Shaping a minibinder for a Halalkalicoccus protein

The target is the bacterio-opsin linked product from Halalkalicoccus, or possibly one domain of it. Its binding site is a largely hydrophobic surface of helix, strand and loop residues, with a few polar and charged side chains among them.

Target sequence: MDARPERVFEYMGSPENHLNVMPSLQRIENVEAVPSGGHRGKFRFKMVGIPIDGRFEDVEFVPHERRVYEMSGEIEGSMHYTFEPENGGTRFTCVMDVAFPSKVLDTVLRPVVRKYNEREVETMLANLKTIMEAERKTPQAA

Starting minibinder, 93 residues: MKYFLYPGKKPDDDGLSKAVLIETDEDGKVIGFAVAKVFKSEDEPQEVKVQLVRLDEDDDIEEKEVTVKINAKPVTKKDGETFIEVEVEEDDQ

None of these binders has been made or assayed, so all structures and binding effects are computed. Each design is built from the best so far, called the working design, and compared with it. Changes always refer to binder residues.

What happens when the starting binder receives Lys18Tyr, Ile31Val and Glu81Asp?

Prediction: Computed binding goes down. Lys18, on binder strand 2, forms a salt bridge with target Glu74, hydrogen-bonds to the Pro51 backbone and rests on Ile50. Tyrosine trades these for packing against target Ile52 and Phe100. Binder Asp81 adds a hydrogen bond to target Ser102, while position 31 stays marginal. Losing the lysine's polar bonds is a plausible cost, though the changes are not separated.

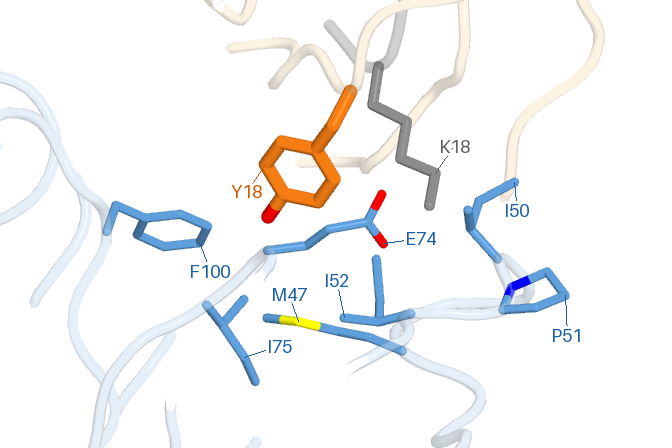
Lys18Tyr near target Ile50, Pro51 and Glu74, with the old side chain gray, the new one orange and target residues blue. Dashes in these pictures mark polar contacts in a single prediction; some don't hold up in repeat predictions, and the text doesn't count them.

How does Val30Ala fare on its own?

Prediction: It ranks better and becomes the working design. This binder loop position touches target Val108 with either side chain, so the contacts do not explain the gain. The smaller alanine may sit more easily against the target helix.

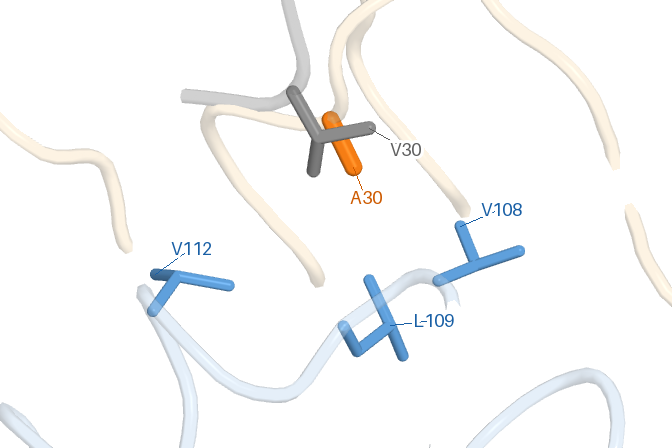
Val30Ala beside target Val108, Leu109 and Val112.

What do Lys9Phe, Lys18Trp and Phe83Leu do together?

Prediction: Predicted affinity falls sharply. Binder Trp18 lies against target Ile52 and Phe100 and hydrogen-bonds to Glu74, but the salt bridge and backbone bond are gone. Binder Phe9 reaches from a loop to target Pro101, while position 83 on strand 7 lets go of target Val104. The new aromatic contacts apparently cannot repay these losses.

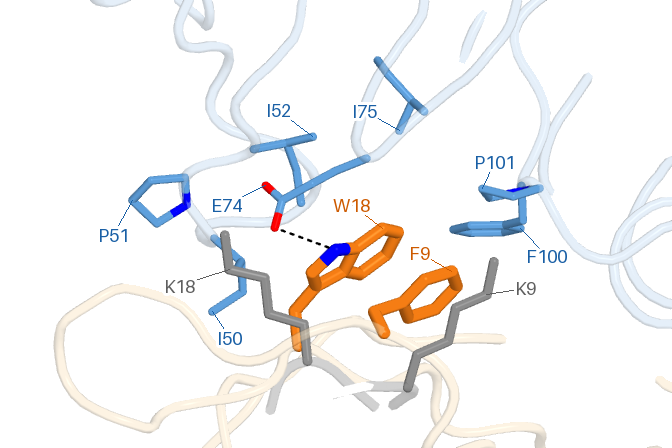
Lys18Trp and Lys9Phe with target Ile52, Glu74, Phe100 and Pro101.

Where does a design with Tyr6Phe, Phe33Tyr and Val53Ile rank?

Prediction: It ranks far worse, and no reliable bound arrangement emerges. In the working design, Phe33 on strand 3 nestles among target Val48, Phe100, Leu109, Val112, Val113 and Tyr116. Burying a hydroxyl in such oily surroundings could be costly. However, binder Tyr6, at target Ser102 and Leu105, and binder Val53, at target Val48 and Tyr116, change too.

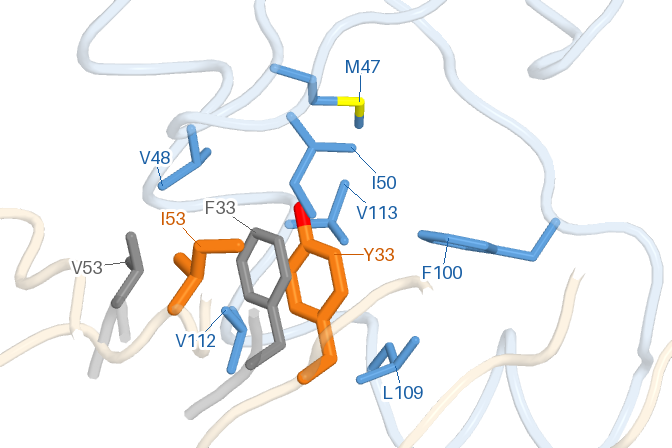
Phe33Tyr and Val53Ile with target Val48, Phe100, Leu109 and Val112.

What follows from Tyr6Phe, Ala30Val and Glu63Gln?

Prediction: The set is predicted to weaken binding greatly. Binder Phe6 lacks the hydroxyl that bonds to target Ser102, and neutral Gln63 on strand 5 gives up the salt bridge to target Arg119. Binder Val30 still meets target Val108 but reverses the earlier gain. Each change's share is unclear from this design.

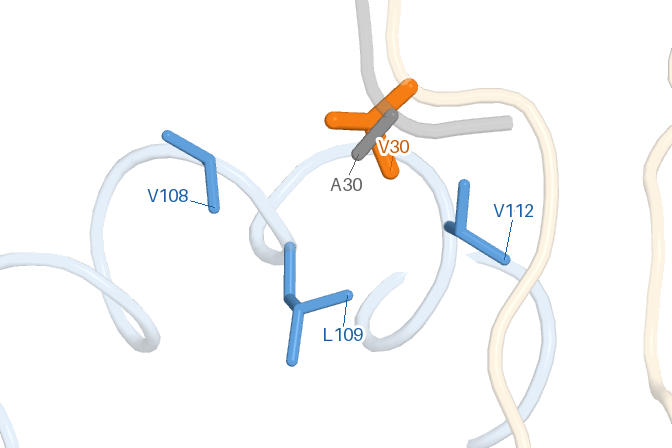
Ala30Val beside target Val108, Leu109 and Val112.

How does the binder respond to Phe33Val, Glu63Tyr and Lys78Val?

Prediction: Computed binding goes down steeply, and the binder cannot be placed with confidence. Valine probably underfills the hydrophobic space held by the Phe33 ring, and tyrosine cannot replace the charge facing target Arg119. Binder Lys78, on strand 6, has no lasting target contact to lose.

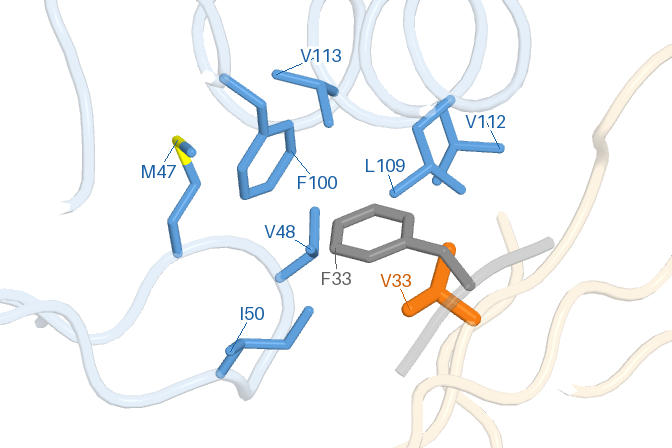
Phe33Val among target Val48, Phe100, Leu109 and Val113.

What does Tyr6Phe do by itself?

Prediction: Predicted affinity is about level, and the working design keeps Tyr6. The ring on strand 1 still lies against target Ser102 and Leu105 without the hydrogen bond. That bond seems to matter little, which points to the accompanying changes in the earlier designs containing Tyr6Phe.

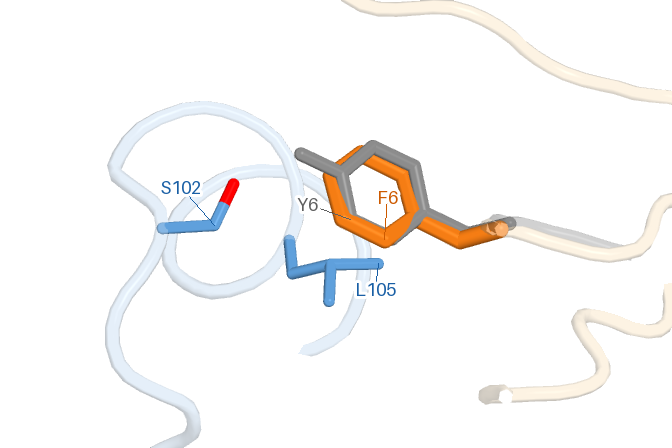
Tyr6Phe next to target Ser102 and Leu105.

What is the effect of Ile22Ala, Ala30Gln and Gly32Arg?

Prediction: The design ranks far worse, with no dependable model of the complex. Binder Ile22, on strand 2, normally covers target Leu105 and Leu109, and alanine offers much less surface. Meanwhile, long polar side chains replace tiny ones near target Val108, Leu109 and Val112, where they may crowd the hydrophobic helix face.

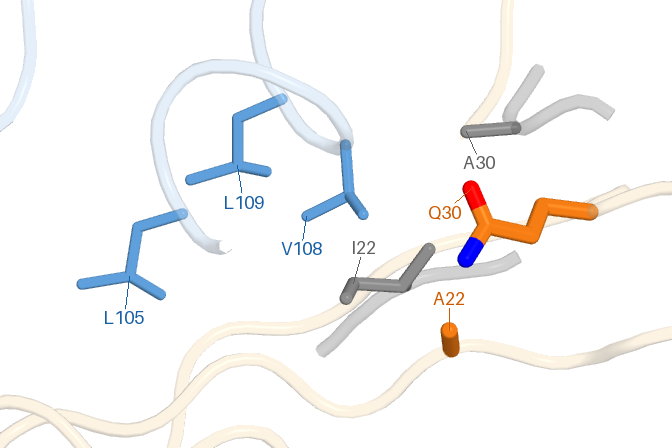
Ala30Gln and Ile22Ala with target Leu105, Val108 and Leu109.

How do Ala34His, Gln51Asn and Ile61Glu turn out?

Prediction: They are predicted to weaken binding severely, leaving the binder's placement uncertain. In the working design, positions 34 and 51 only graze target Val48, whereas Ile61 on strand 5 leans on target Lys115, Tyr116 and Arg119. Glutamate might seem suited to those positive charges, but their carbon stems and the tyrosine ring may prefer a nonpolar partner. The bulkier His34 could also disturb the binder's fold.

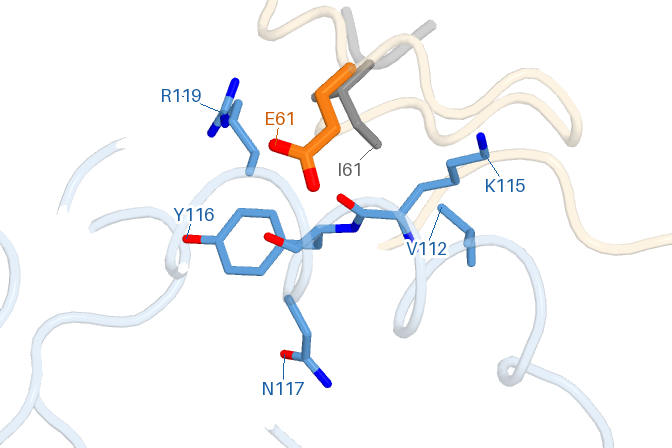
Ile61Glu, laid onto the earlier design's pose, near target Lys115, Tyr116 and Arg119.

What comes of Asp13Glu, Glu42Ser and Ile61Leu?

Prediction: Predicted affinity rises, and all three changes join the working design. Binder Leu61 keeps isoleucine's target partners, Lys115, Tyr116 and Arg119, while loop positions 13 and 42 make no sustained contact before or after. Leucine's different branching may fit better, but the loop changes could contribute indirectly.

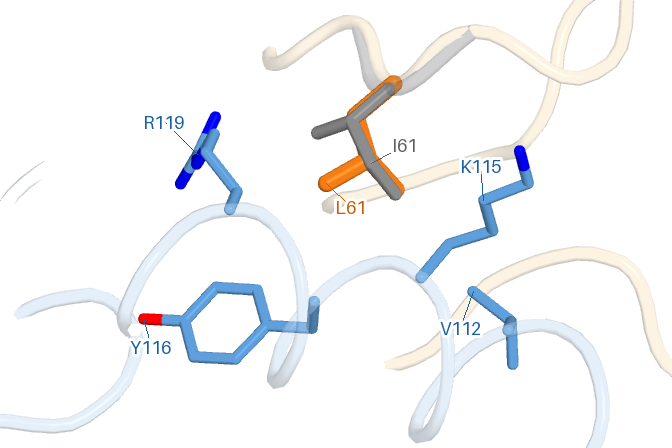
Ile61Leu with target Lys115, Tyr116 and Arg119.

Which way do Ile22Val, Ala30Leu and Phe33Gln move the ranking?

Prediction: This design ranks far worse and yields no trustworthy docked structure. Polar glutamine replaces the ring that spans the target from Met47 and Val48 to Val113 and Tyr116, a likely source of trouble. The larger binder Leu30 near target Val108 and the shorter Val22 near target Leu109 leave the attribution open.

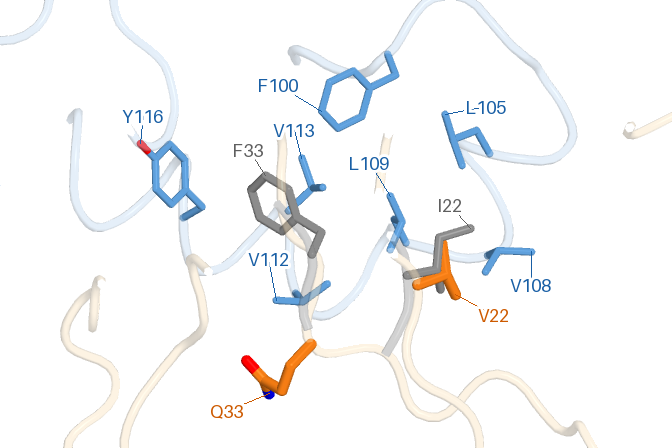
Phe33Gln and Ile22Val, laid onto the earlier design's pose, with target Phe100, Leu109 and Tyr116.

And Ile22Val alone?

Prediction: Computed binding hardly moves, so Ile22 stays. Valine retains target Leu109 but loses Leu105, and binder Glu81 replaces Tyr6 as the hydrogen-bond partner of target Ser102. Since this trimming is tolerated, the previous drop more likely arises at positions 30 or 33.

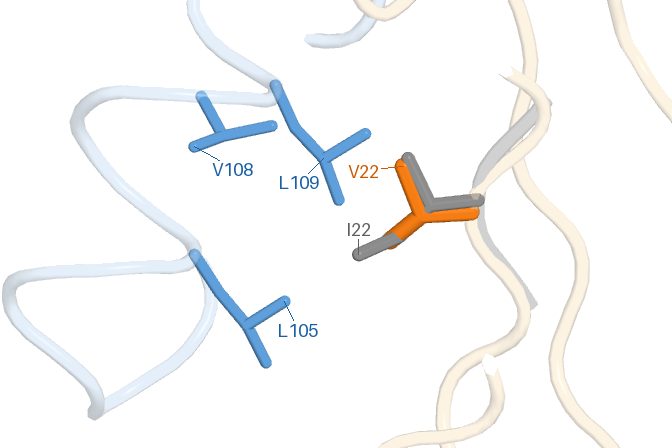
Ile22Val near target Leu105, Val108 and Leu109.

What happens with Val35Leu, Asp60Asn and Glu63Asp?

Prediction: The trio is predicted to strengthen binding and is carried into the working design. On binder strand 3, Leu35 keeps valine's contacts with target Val48, Ile50 and Phe100 and also reaches Met47. Binder Asp63 preserves the salt bridge to target Arg119, and position 60 stays out of regular contact. Fuller hydrophobic packing is a reasonable explanation, though Leu35 is not tried alone.

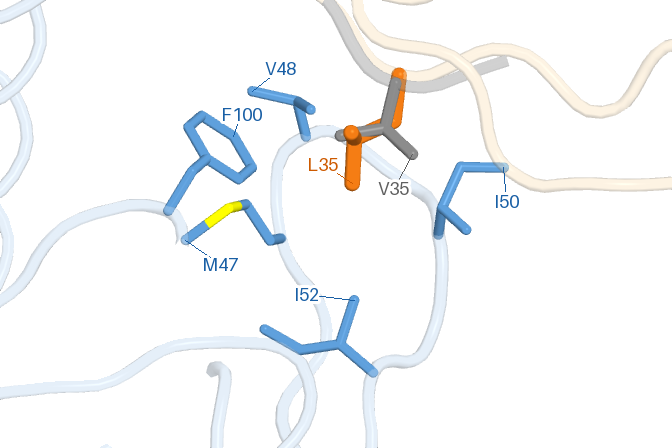
Val35Leu among target Met47, Val48, Ile50 and Phe100.

How does the combination of Tyr6Phe, Thr24Phe and Phe83Val fare?

Prediction: Predicted affinity falls. Phe24, on binder strand 2, gains contact with target Val108, but binder positions 83 and 81 both stop packing against target Val104. Binder Phe6 keeps target Leu105 and loses Ser102. Because Tyr6Phe alone is roughly neutral, uncovering Val104 or adding bulk at position 24 seems the likelier cause.

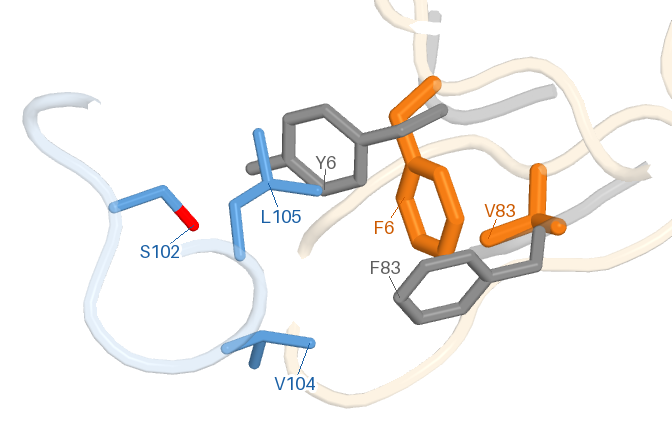
Tyr6Phe and Phe83Val with target Ser102, Val104 and Leu105.

What does Ile22Val do now that the working design carries Leu35, Asn60 and Asp63?

Prediction: It again ranks about the same and is not adopted. Valine loses target Val108 this time but still meets Leu109, suggesting that either branched hydrophobic residue serves here.

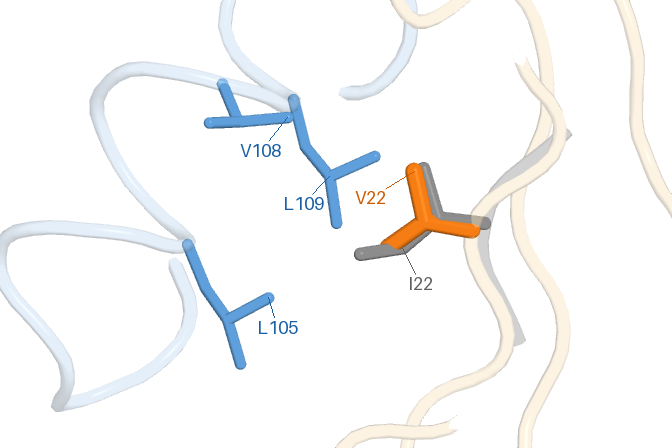
Ile22Val alongside target Leu105, Val108 and Leu109.

What results from Leu55Trp, Leu61Thr and Phe83Met?

Prediction: Computed binding goes down by a large margin. On binder strand 4, Trp55 keeps target Val112 and Lys115 and adds Tyr116. Yet binder Thr61 leaves target Lys115 and Tyr116 and only brushes Arg119, and binder Met83 loses target Val104. Binder Phe33 also parts from target Phe100 and Val113, so the changes may unsettle the central packing.

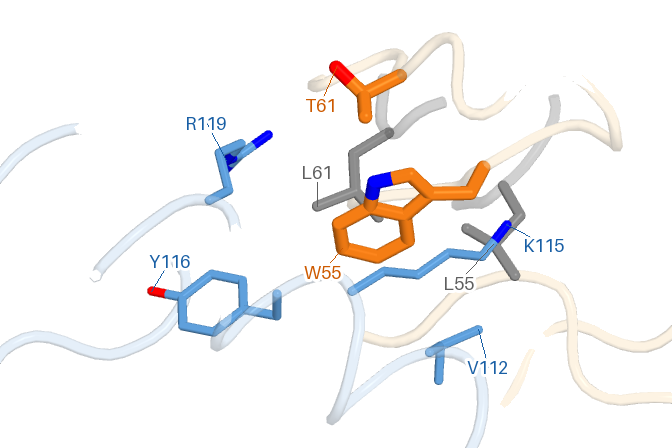
Leu55Trp and Leu61Thr with target Val112, Lys115, Tyr116 and Arg119.

The best design overall carries Asp13Glu, Val30Ala, Val35Leu, Glu42Ser, Asp60Asn, Ile61Leu and Glu63Asp. It ranks far better than the start, and its interface is predicted with confidence.

Final sequence: MKYFLYPGKKPDEDGLSKAVLIETDEDGKAIGFALAKVFKSSDEPQEVKVQLVRLDEDDNLEDKEVTVKINAKPVTKKDGETFIEVEVEEDDQ

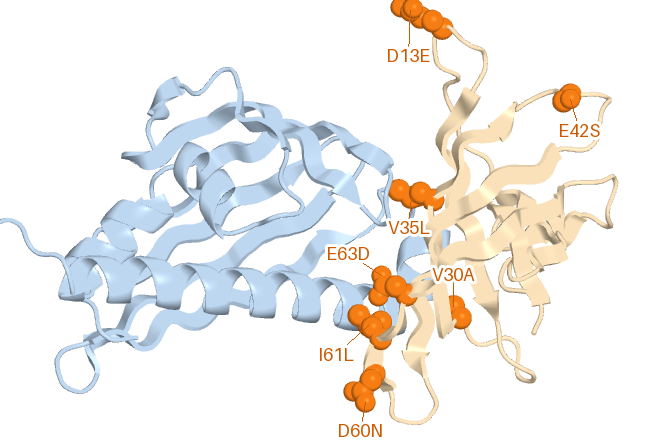
The whole final complex, with the target pale blue, the binder pale orange and side chains that differ from the start as orange spheres.

The predictions favor a binder whose strands present a closely fitted hydrophobic face. Phe33 sits at its center, with Leu35 covering target Met47, Val48, Ile50 and Phe100. Binder Val20, Val53, Leu55 and Leu61 extend this face along the target's helical residues, and Phe83 covers target Val104. Alanine is preferred to valine at binder position 30, while position 22 accepts isoleucine or valine and position 6 tyrosine or phenylalanine.

Around that core, the favored designs keep binder Lys18 paired with target Glu74 and the Pro51 backbone, and an acidic residue at 63 paired with target Arg119. Judging from combined changes, the predictions argue against aromatics at 18, bulk at 30 or 32, smaller or more polar residues at 33, polar residues at 61, loss of the charge at 63 and loss of the ring at 83.